Engineer: The target is a putative GntR family transcriptional regulator from Actinomycetes.

Target sequence: MGYLSDSRTGMRPVFPRQSAVGYVLDDLRDAIEAGIIRVGDRLPSESSLAAQYSVSRSVIREVLRASAALGLTVTRTGRGTFVVGRRPHELVFGNYSAGDLLEVRPHIEVPAAGLAALRRTEEDLAHIQDLIERMDAETDLKVWNGLDVTFHLAIAEASKNPVFAEVIRSIRSAMSIQSAMVNEQSHGRRAEGDAEHRSIAAAIARGSAGEAEDAMRYHLDQVVEIVTRSLTVSSPSSDRISSG

Starting minibinder: DEEEREEFEWMLRMARRALRKIERGDLSPEEARRAKRRLRAKIRQMKKLYRRGDLEEAREVYRHIMREAKEALRR

Here is the predicted structure of the unmutated complex.
């Protein structure tokens, strides 16, 4: 980006580190695409990769960040880096990882649910209830996943702060893919999700900001647990997330 | 030391997968045979280097294995 002048077509980017980072990234990508490194594999440590490629650990950290952005890998602190995708152009979540999405969603959707409880109109509530009924009746998981995303958008709209709705709209394709992954990864999750959606809607109908926030947080915590479990061999996670 | 053992096991696993991919690739039988002979020899060399404690040299052999395998599979 920088503050370089673009008044001429001959201006070049300043300070590209493309040769080292690009080379290592391309080499890893090629091995993944060739099927030599497979989805589910745990990569060597950063220090081992740095030694293997004769580059600094700083270069490897950049490579791993780029591979995660391309949807090829995910890094779990203390657990390592795992291959989750085969081709960069088939990114399941567009430009971000499942982890990126799950990190952000609670910071948007939990406050939005609280505001929705305080600010929703009767029309908003009728829309939310209609979505619940449509999800309850839907037998096609692909259609259900779209309704799921629409439900979250409807809550953001009911918050009456249009920035929440704009953010959810901008990531709606990624949310739909995540919803599909969750249902594919956990048998019986659809029914649990429906119950969670009903709890959120009920709290919003009652006008209780605290209950709406708690219900949305619980829902998103369940999504996190399922996605995290599917990306690791084992996850003895605690079921309780306490603020105090 | 455990990290080095895990790294070596990783390199060996990837090298063996590369060898199997060449066996199932689109190379002619003659080309595949020659590539397999070279890769098997390099895998033996990599294992010998590791057992002697020469991990850096084993890494260099691993890089050659992977480069050759990717070139062979590009067809």

Analyst: All structures and binding effects here are predictions; none of these binders has been made or tested.

Engineer: The first mutant has E6P and E7H, in binder helix 1. Glu6 forms a salt bridge with target Arg42, while Glu7 packs against and hydrogen-bonds to target Ser48 and Gln52. What happens?

Analyst: A large predicted loss, so the starting design remains the parent sequence. No reliable pose emerges. Proline may disturb the helix as well as remove the salt bridge, but the two mutations' effects cannot be separated.

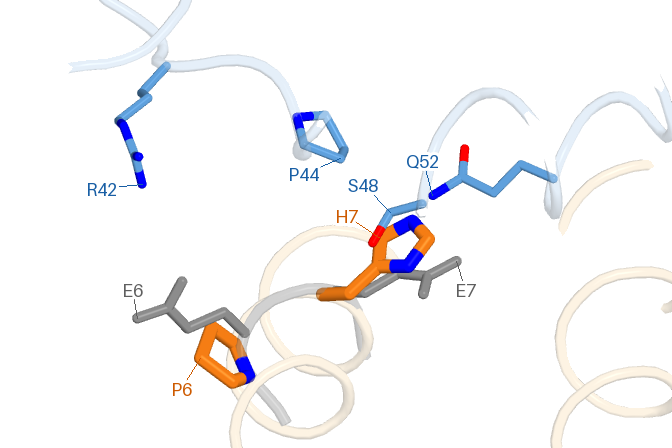
E6P and E7H laid onto the parent's pose near target Arg42, Pro44, Ser48 and Gln52, with old side chains gray, new ones orange and target residues blue. Throughout, dashed lines are the polar contacts of just the one model drawn; the text goes by what most predictions agree on, which may be fewer bonds.

Engineer: What about M14H with L73W? Binder Met14, in helix 1, rests on target Ile36 and Ile37; Leu73, in helix 3, grazes target Ala34 and Ile36.

Analyst: The pair is predicted to diminish binding sharply, and the binder cannot be placed with confidence. Polar histidine probably suits the isoleucines poorly, and tryptophan may be too bulky.

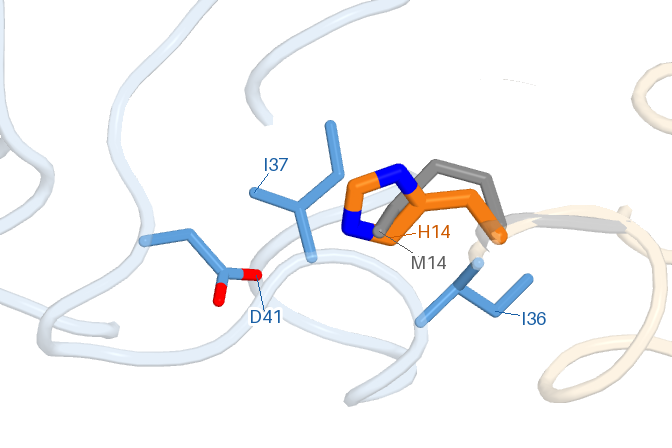
M14H on the parent's pose, beside target Ile36, Ile37 and Asp41.

Engineer: K21L replaces a helix 1 lysine that hydrogen-bonds to the backbone of target Ala34. How does it fare?

Analyst: It brings a predicted gain and enters the parent sequence. Leu21 lies against target Gly35 and Ile36. Binder Leu73 now packs against Ile36 while Arg17 stops doing so, and binder Arg74 gains a salt bridge to target Asp30. Covering this nonpolar patch seems worth more than the hydrogen bond.

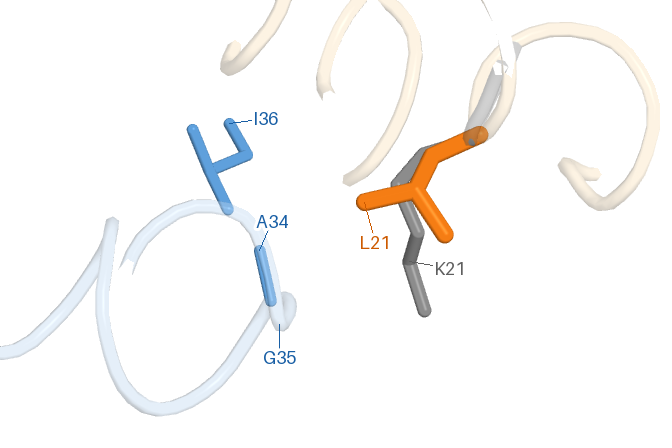
K21L near target Ala34, Gly35 and Ile36, with the old binder laid onto the new pose.

Engineer: Next is E7H with M46L. Binder Glu7 hydrogen-bonds to target Ser48 and Gln52 and leans on the serine; Met46, in helix 2, has no steady target contact.

Analyst: This mutant is predicted to stabilize the complex, and both mutations carry forward. His7 keeps the bond to Gln52 and packs against target Pro44, Ser48 and Gln52. Binder Glu3 gains a bond to Ser48, and binder Tyr62 takes over from Arg59 against Gln52. The ring's broader contact is a plausible cause, though Leu46 may contribute. In hindsight, proline looks the likelier problem in the first mutant.

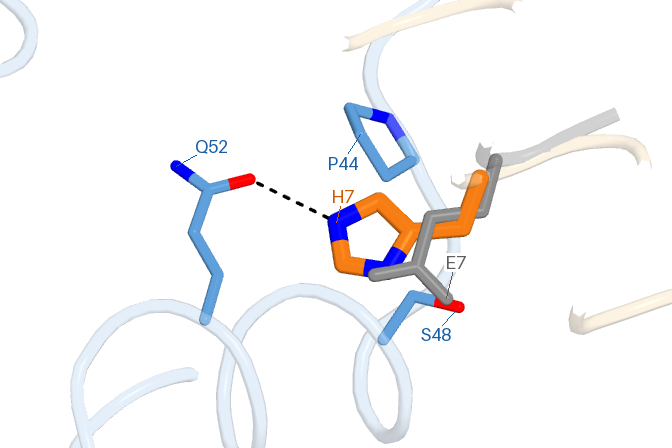
E7H with target Pro44, Ser48 and Gln52.

Engineer: And R59K, in helix 3, where the binder's arginine lies against target Ala51?

Analyst: That gives a predicted loss, leaving the parent sequence as it is. Lys59 hydrogen-bonds to the Ala51 backbone instead of packing there, which suggests that surface contact is more useful at this position.

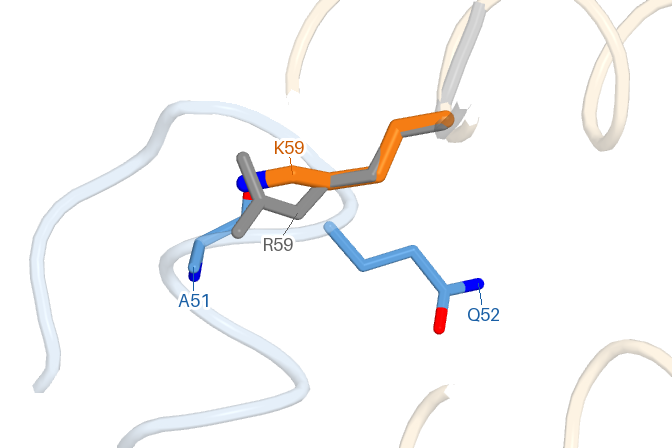
R59K near target Ala51 and Gln52, with the old binder overlaid on the new pose.

Engineer: Take R17W with K70Q. Binder Arg17 hydrogen-bonds to the target's Ile36 backbone, pairs with its Asp41 and touches its like-charged Arg38. Lys70, in helix 3, makes a salt bridge and a backbone hydrogen bond with target Asp27, and rests on Asp30.

Analyst: Together they are predicted to destabilize the complex severely. There is no dependable pose to inspect, but giving up two salt bridges at once is a likely cost.

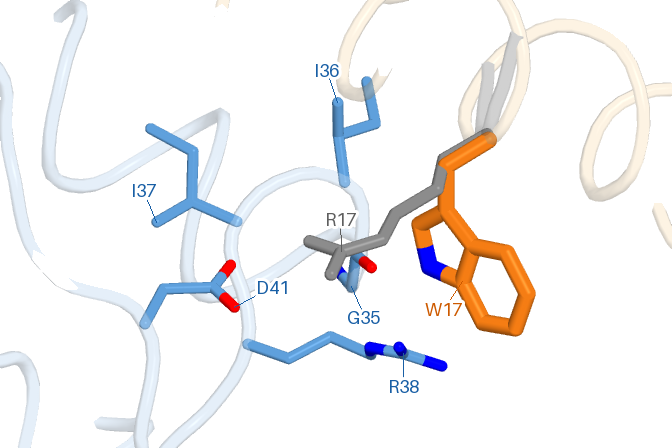
R17W on the parent's pose, among target Gly35, Ile36, Ile37, Arg38 and Asp41.

Engineer: What does Y62L do? That helix 3 tyrosine sits against target Gln52.

Analyst: It is predicted to diminish binding. Leu62 hardly reaches Gln52, and binder Ala18 loses its contact with target Ile36. Binder Arg59 picks up contacts with Gln52, but these apparently cannot replace the broad aromatic ring.

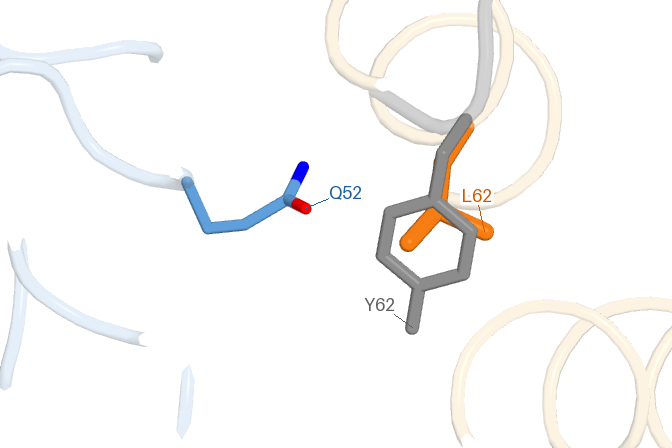
Y62L beside target Gln52, with the old binder overlaid on the new pose.

Engineer: Now H7T with L73M. Binder His7 meets target Pro44, Ser48 and Gln52, and Leu73 meets target Ile36.

Analyst: The predicted loss is large. Thr7 offers only a hydrogen bond to Ser48, whereas Met73 keeps Ile36 and adds target Ala34. That points to the missing histidine ring, without isolating it.

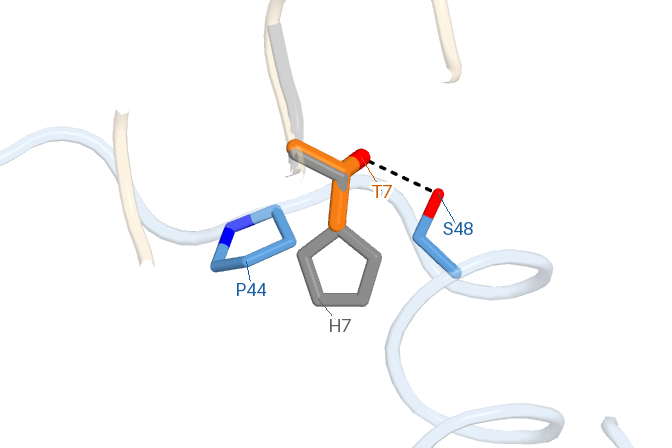
H7T near target Pro44 and Ser48, with the old binder overlaid on the new pose.

Engineer: Suppose H7G replaces that same histidine, while M14F changes the methionine lying on target Ile36 and Ile37.

Analyst: Binding is predicted to diminish greatly. Gly7 only brushes target Ser48, and Phe14 retains Ile37 alone. Binder Trp10 also loses Ile37, and Glu3 its bond to Ser48. Glycine may loosen the helix, and rigid phenylalanine may fit the isoleucines less well than flexible methionine.

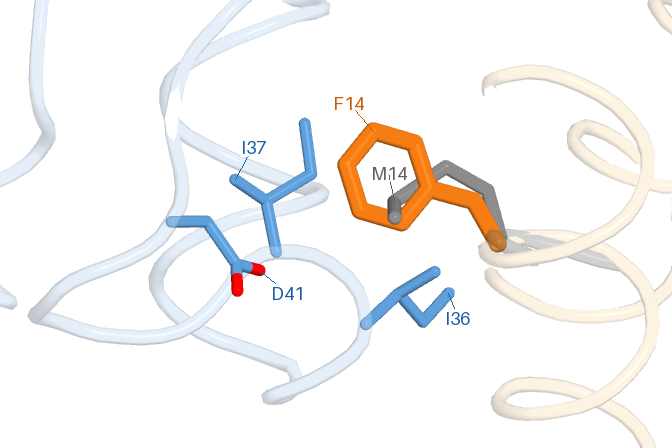
M14F near target Ile36, Ile37 and Asp41, with the old binder overlaid on the new pose.

Engineer: How about E3Y with A69L? Glu3, early in helix 1, hydrogen-bonds to target Ser45, Ser47 and Ser48. Ala69, in helix 3, just grazes target Ile36.

Analyst: They produce a large predicted loss. Tyr3 makes none of those bonds. Leu69 does pack against Ile36, but binder Ala18, Leu21 and Lys70 lose packing with target Ile36, Gly35 and Asp30, respectively. The serines probably prefer a carboxylate, and leucine may crowd the interface.

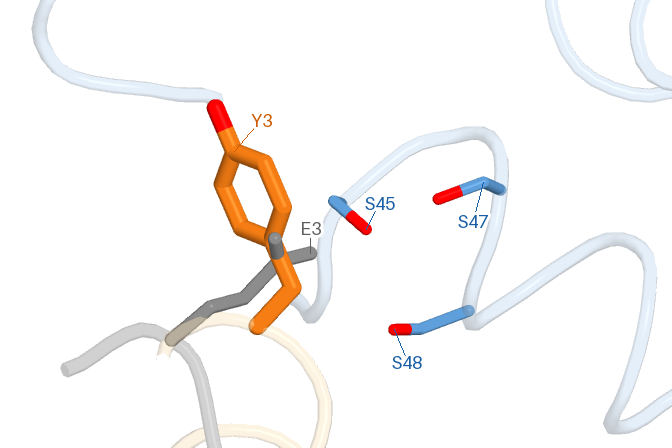
E3Y with target Ser45, Ser47 and Ser48.

Engineer: A18G and L73R both change binder residues that sit against target Ile36. What follows?

Analyst: The mutant is predicted to destabilize the complex. Gly18 scarcely touches Ile36, and Arg73 lies on target Ala34 instead. Although binder Arg17 regains packing with Ile36, thinner nonpolar cover there may explain the result.

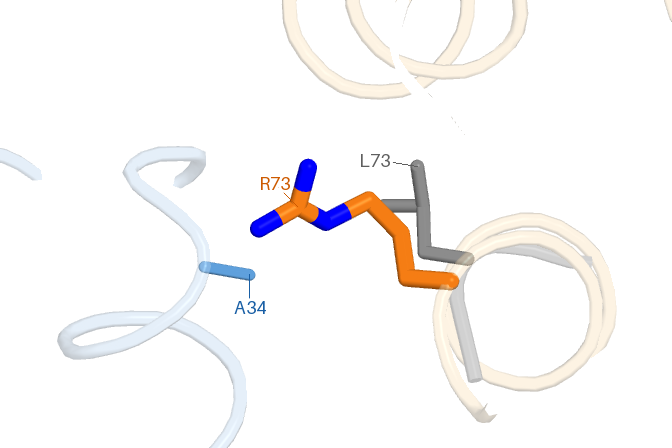
L73R beside target Ala34, with the old binder overlaid on the new pose.

Engineer: And E3D with R74M? Binder Glu3 bonds to the three target serines, while Arg74, in helix 3, has no lasting target contact in this parent sequence.

Analyst: Predicted binding is essentially unchanged, and neither mutation is kept. Asp3 still bonds to target Ser45 and Ser48, and Met74 finds no steady partner. A shorter carboxylate appears sufficient.

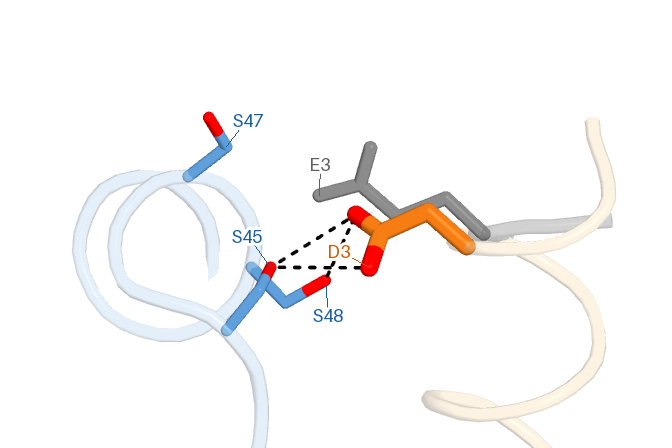
E3D with target Ser45, Ser47 and Ser48.

Engineer: Consider H7S with R63L. Binder His7 covers target Pro44, Ser48 and Gln52; Arg63, in helix 3, hydrogen-bonds to that glutamine's backbone.

Analyst: Here there is a predicted loss. Ser7 makes only glancing contact with Ser48 and Gln52. Leu63 trades the hydrogen bond for packing against target Tyr53, and binder Met11 reaches Gln52. These additions presumably fall short of what the ring and bond provide.

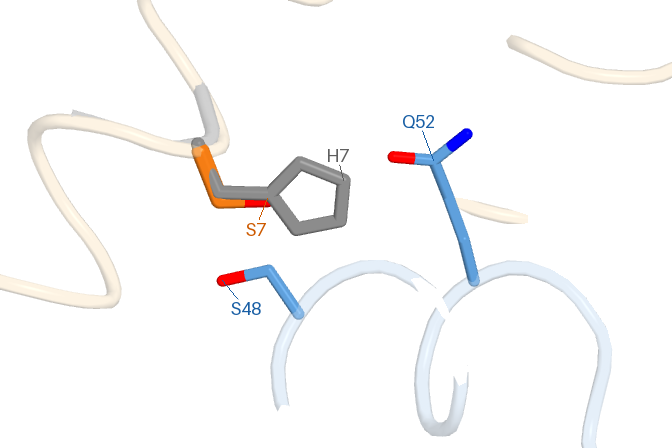
H7S near target Ser48 and Gln52, with the old binder overlaid on the new pose.

Engineer: What of E3K with A69E? They replace the binder glutamate bonded to the target serines and the alanine at the edge of target Ile36.

Analyst: This pair is predicted to destabilize the complex strongly. Lys3 hardly contacts the serines, and Glu69 only skims Ile36. Lost hydrogen bonds and a charge beside a nonpolar side chain could both matter.

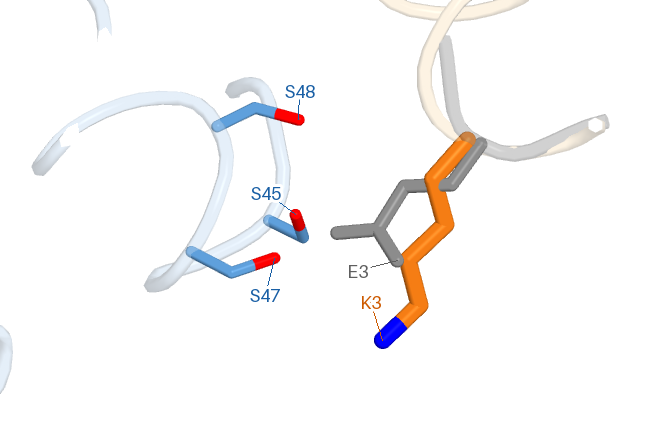
E3K with target Ser45, Ser47 and Ser48.

Engineer: R59Y and K70V are both in helix 3. Binder Arg59 touches target Ala51, and Lys70 bonds to target Asp27 while resting on Asp30.

Analyst: They are predicted to boost binding, and both join the parent sequence. Tyr59 spans target Ala51 and Gln52, Val70 keeps the Asp30 contact, and binder Arg67 takes over the salt bridge to Asp27. Binder Arg17 and Arg63 add packing against target Ile36 and Tyr53, respectively. Wider packing with the charge pairing preserved may be the reason, though neither mutation can be credited alone.

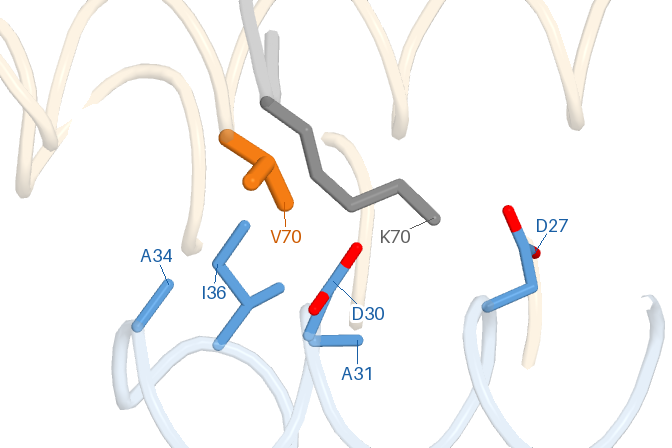
K70V with target Asp27, Asp30, Ala31, Ala34 and Ile36.

Engineer: What does A18L do to the helix 1 alanine that lies against target Ile36?

Analyst: It causes a large predicted loss. Leu18 holds no steady target contact, binder Arg17 loses its packing with Ile36, and binder Arg20 comes near the like-charged target Arg38. Leucine probably does not fit the space and shifts the helix.

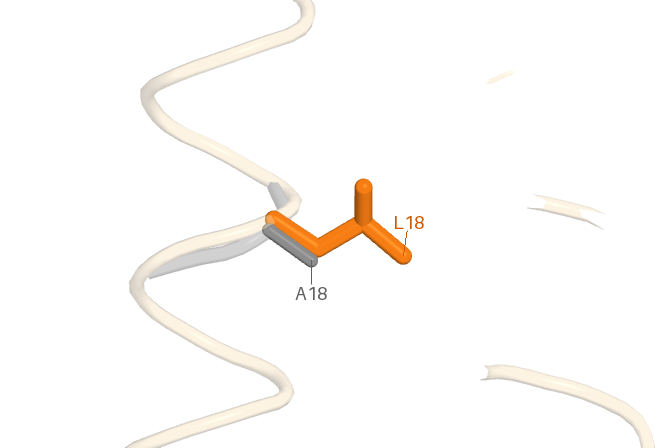
A18L with the old binder overlaid on the new pose and no target residue near enough to draw.

Engineer: Which design comes out best overall?

Analyst: The one carrying E7H, K21L, M46L, R59Y and K70V. It shows a large predicted gain over the start, and its interface is modelled with confidence.

Its sequence: DEEEREHFEWMLRMARRALRLIERGDLSPEEARRAKRRLRAKIRQLKKLYRRGDLEEAYEVYRHIMREAVEALRR

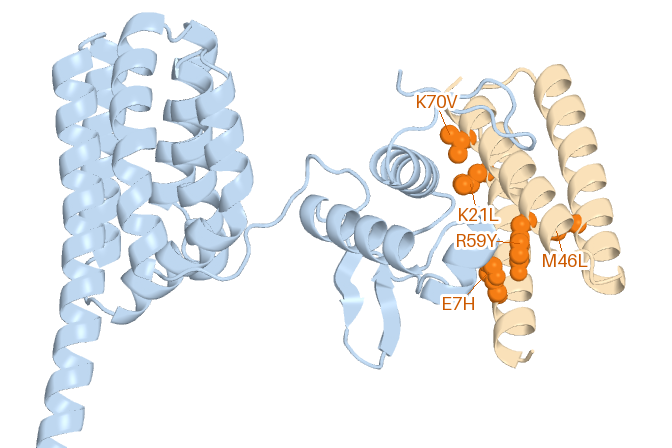
The final complex, with the target pale blue, the binder pale orange and side chains that differ from the start as orange spheres.

Engineer: So what does this target want from a binder?

Analyst: The predictions favor close-fitting nonpolar cover over target Gly35, Ile36 and Ile37, supplied by binder Trp10, Met14, Ala18, Leu21, Met66 and Leu73. Around target Pro44, Ala51 and Gln52, they favor rings: histidine at binder position 7 and tyrosines at 59 and 62. Position 3 does best with a carboxylate, either glutamate or aspartate, facing the target serines.

Binder Arg17, Arg67 and Arg74 pair with target Asp41, Asp27 and Asp30, though the last pairing comes and goes, and binder Arg63 bonds to the target's Gln52 backbone. Valine appears acceptable at 70 when Arg67 serves Asp27.

The predictions disfavor leucine at 18 or 62 and lysine at 59. Less certainly, since these come from paired mutations, they argue against proline in helix 1, small side chains at 7, replacing Met14 or Arg17, and new charges beside target Ile36.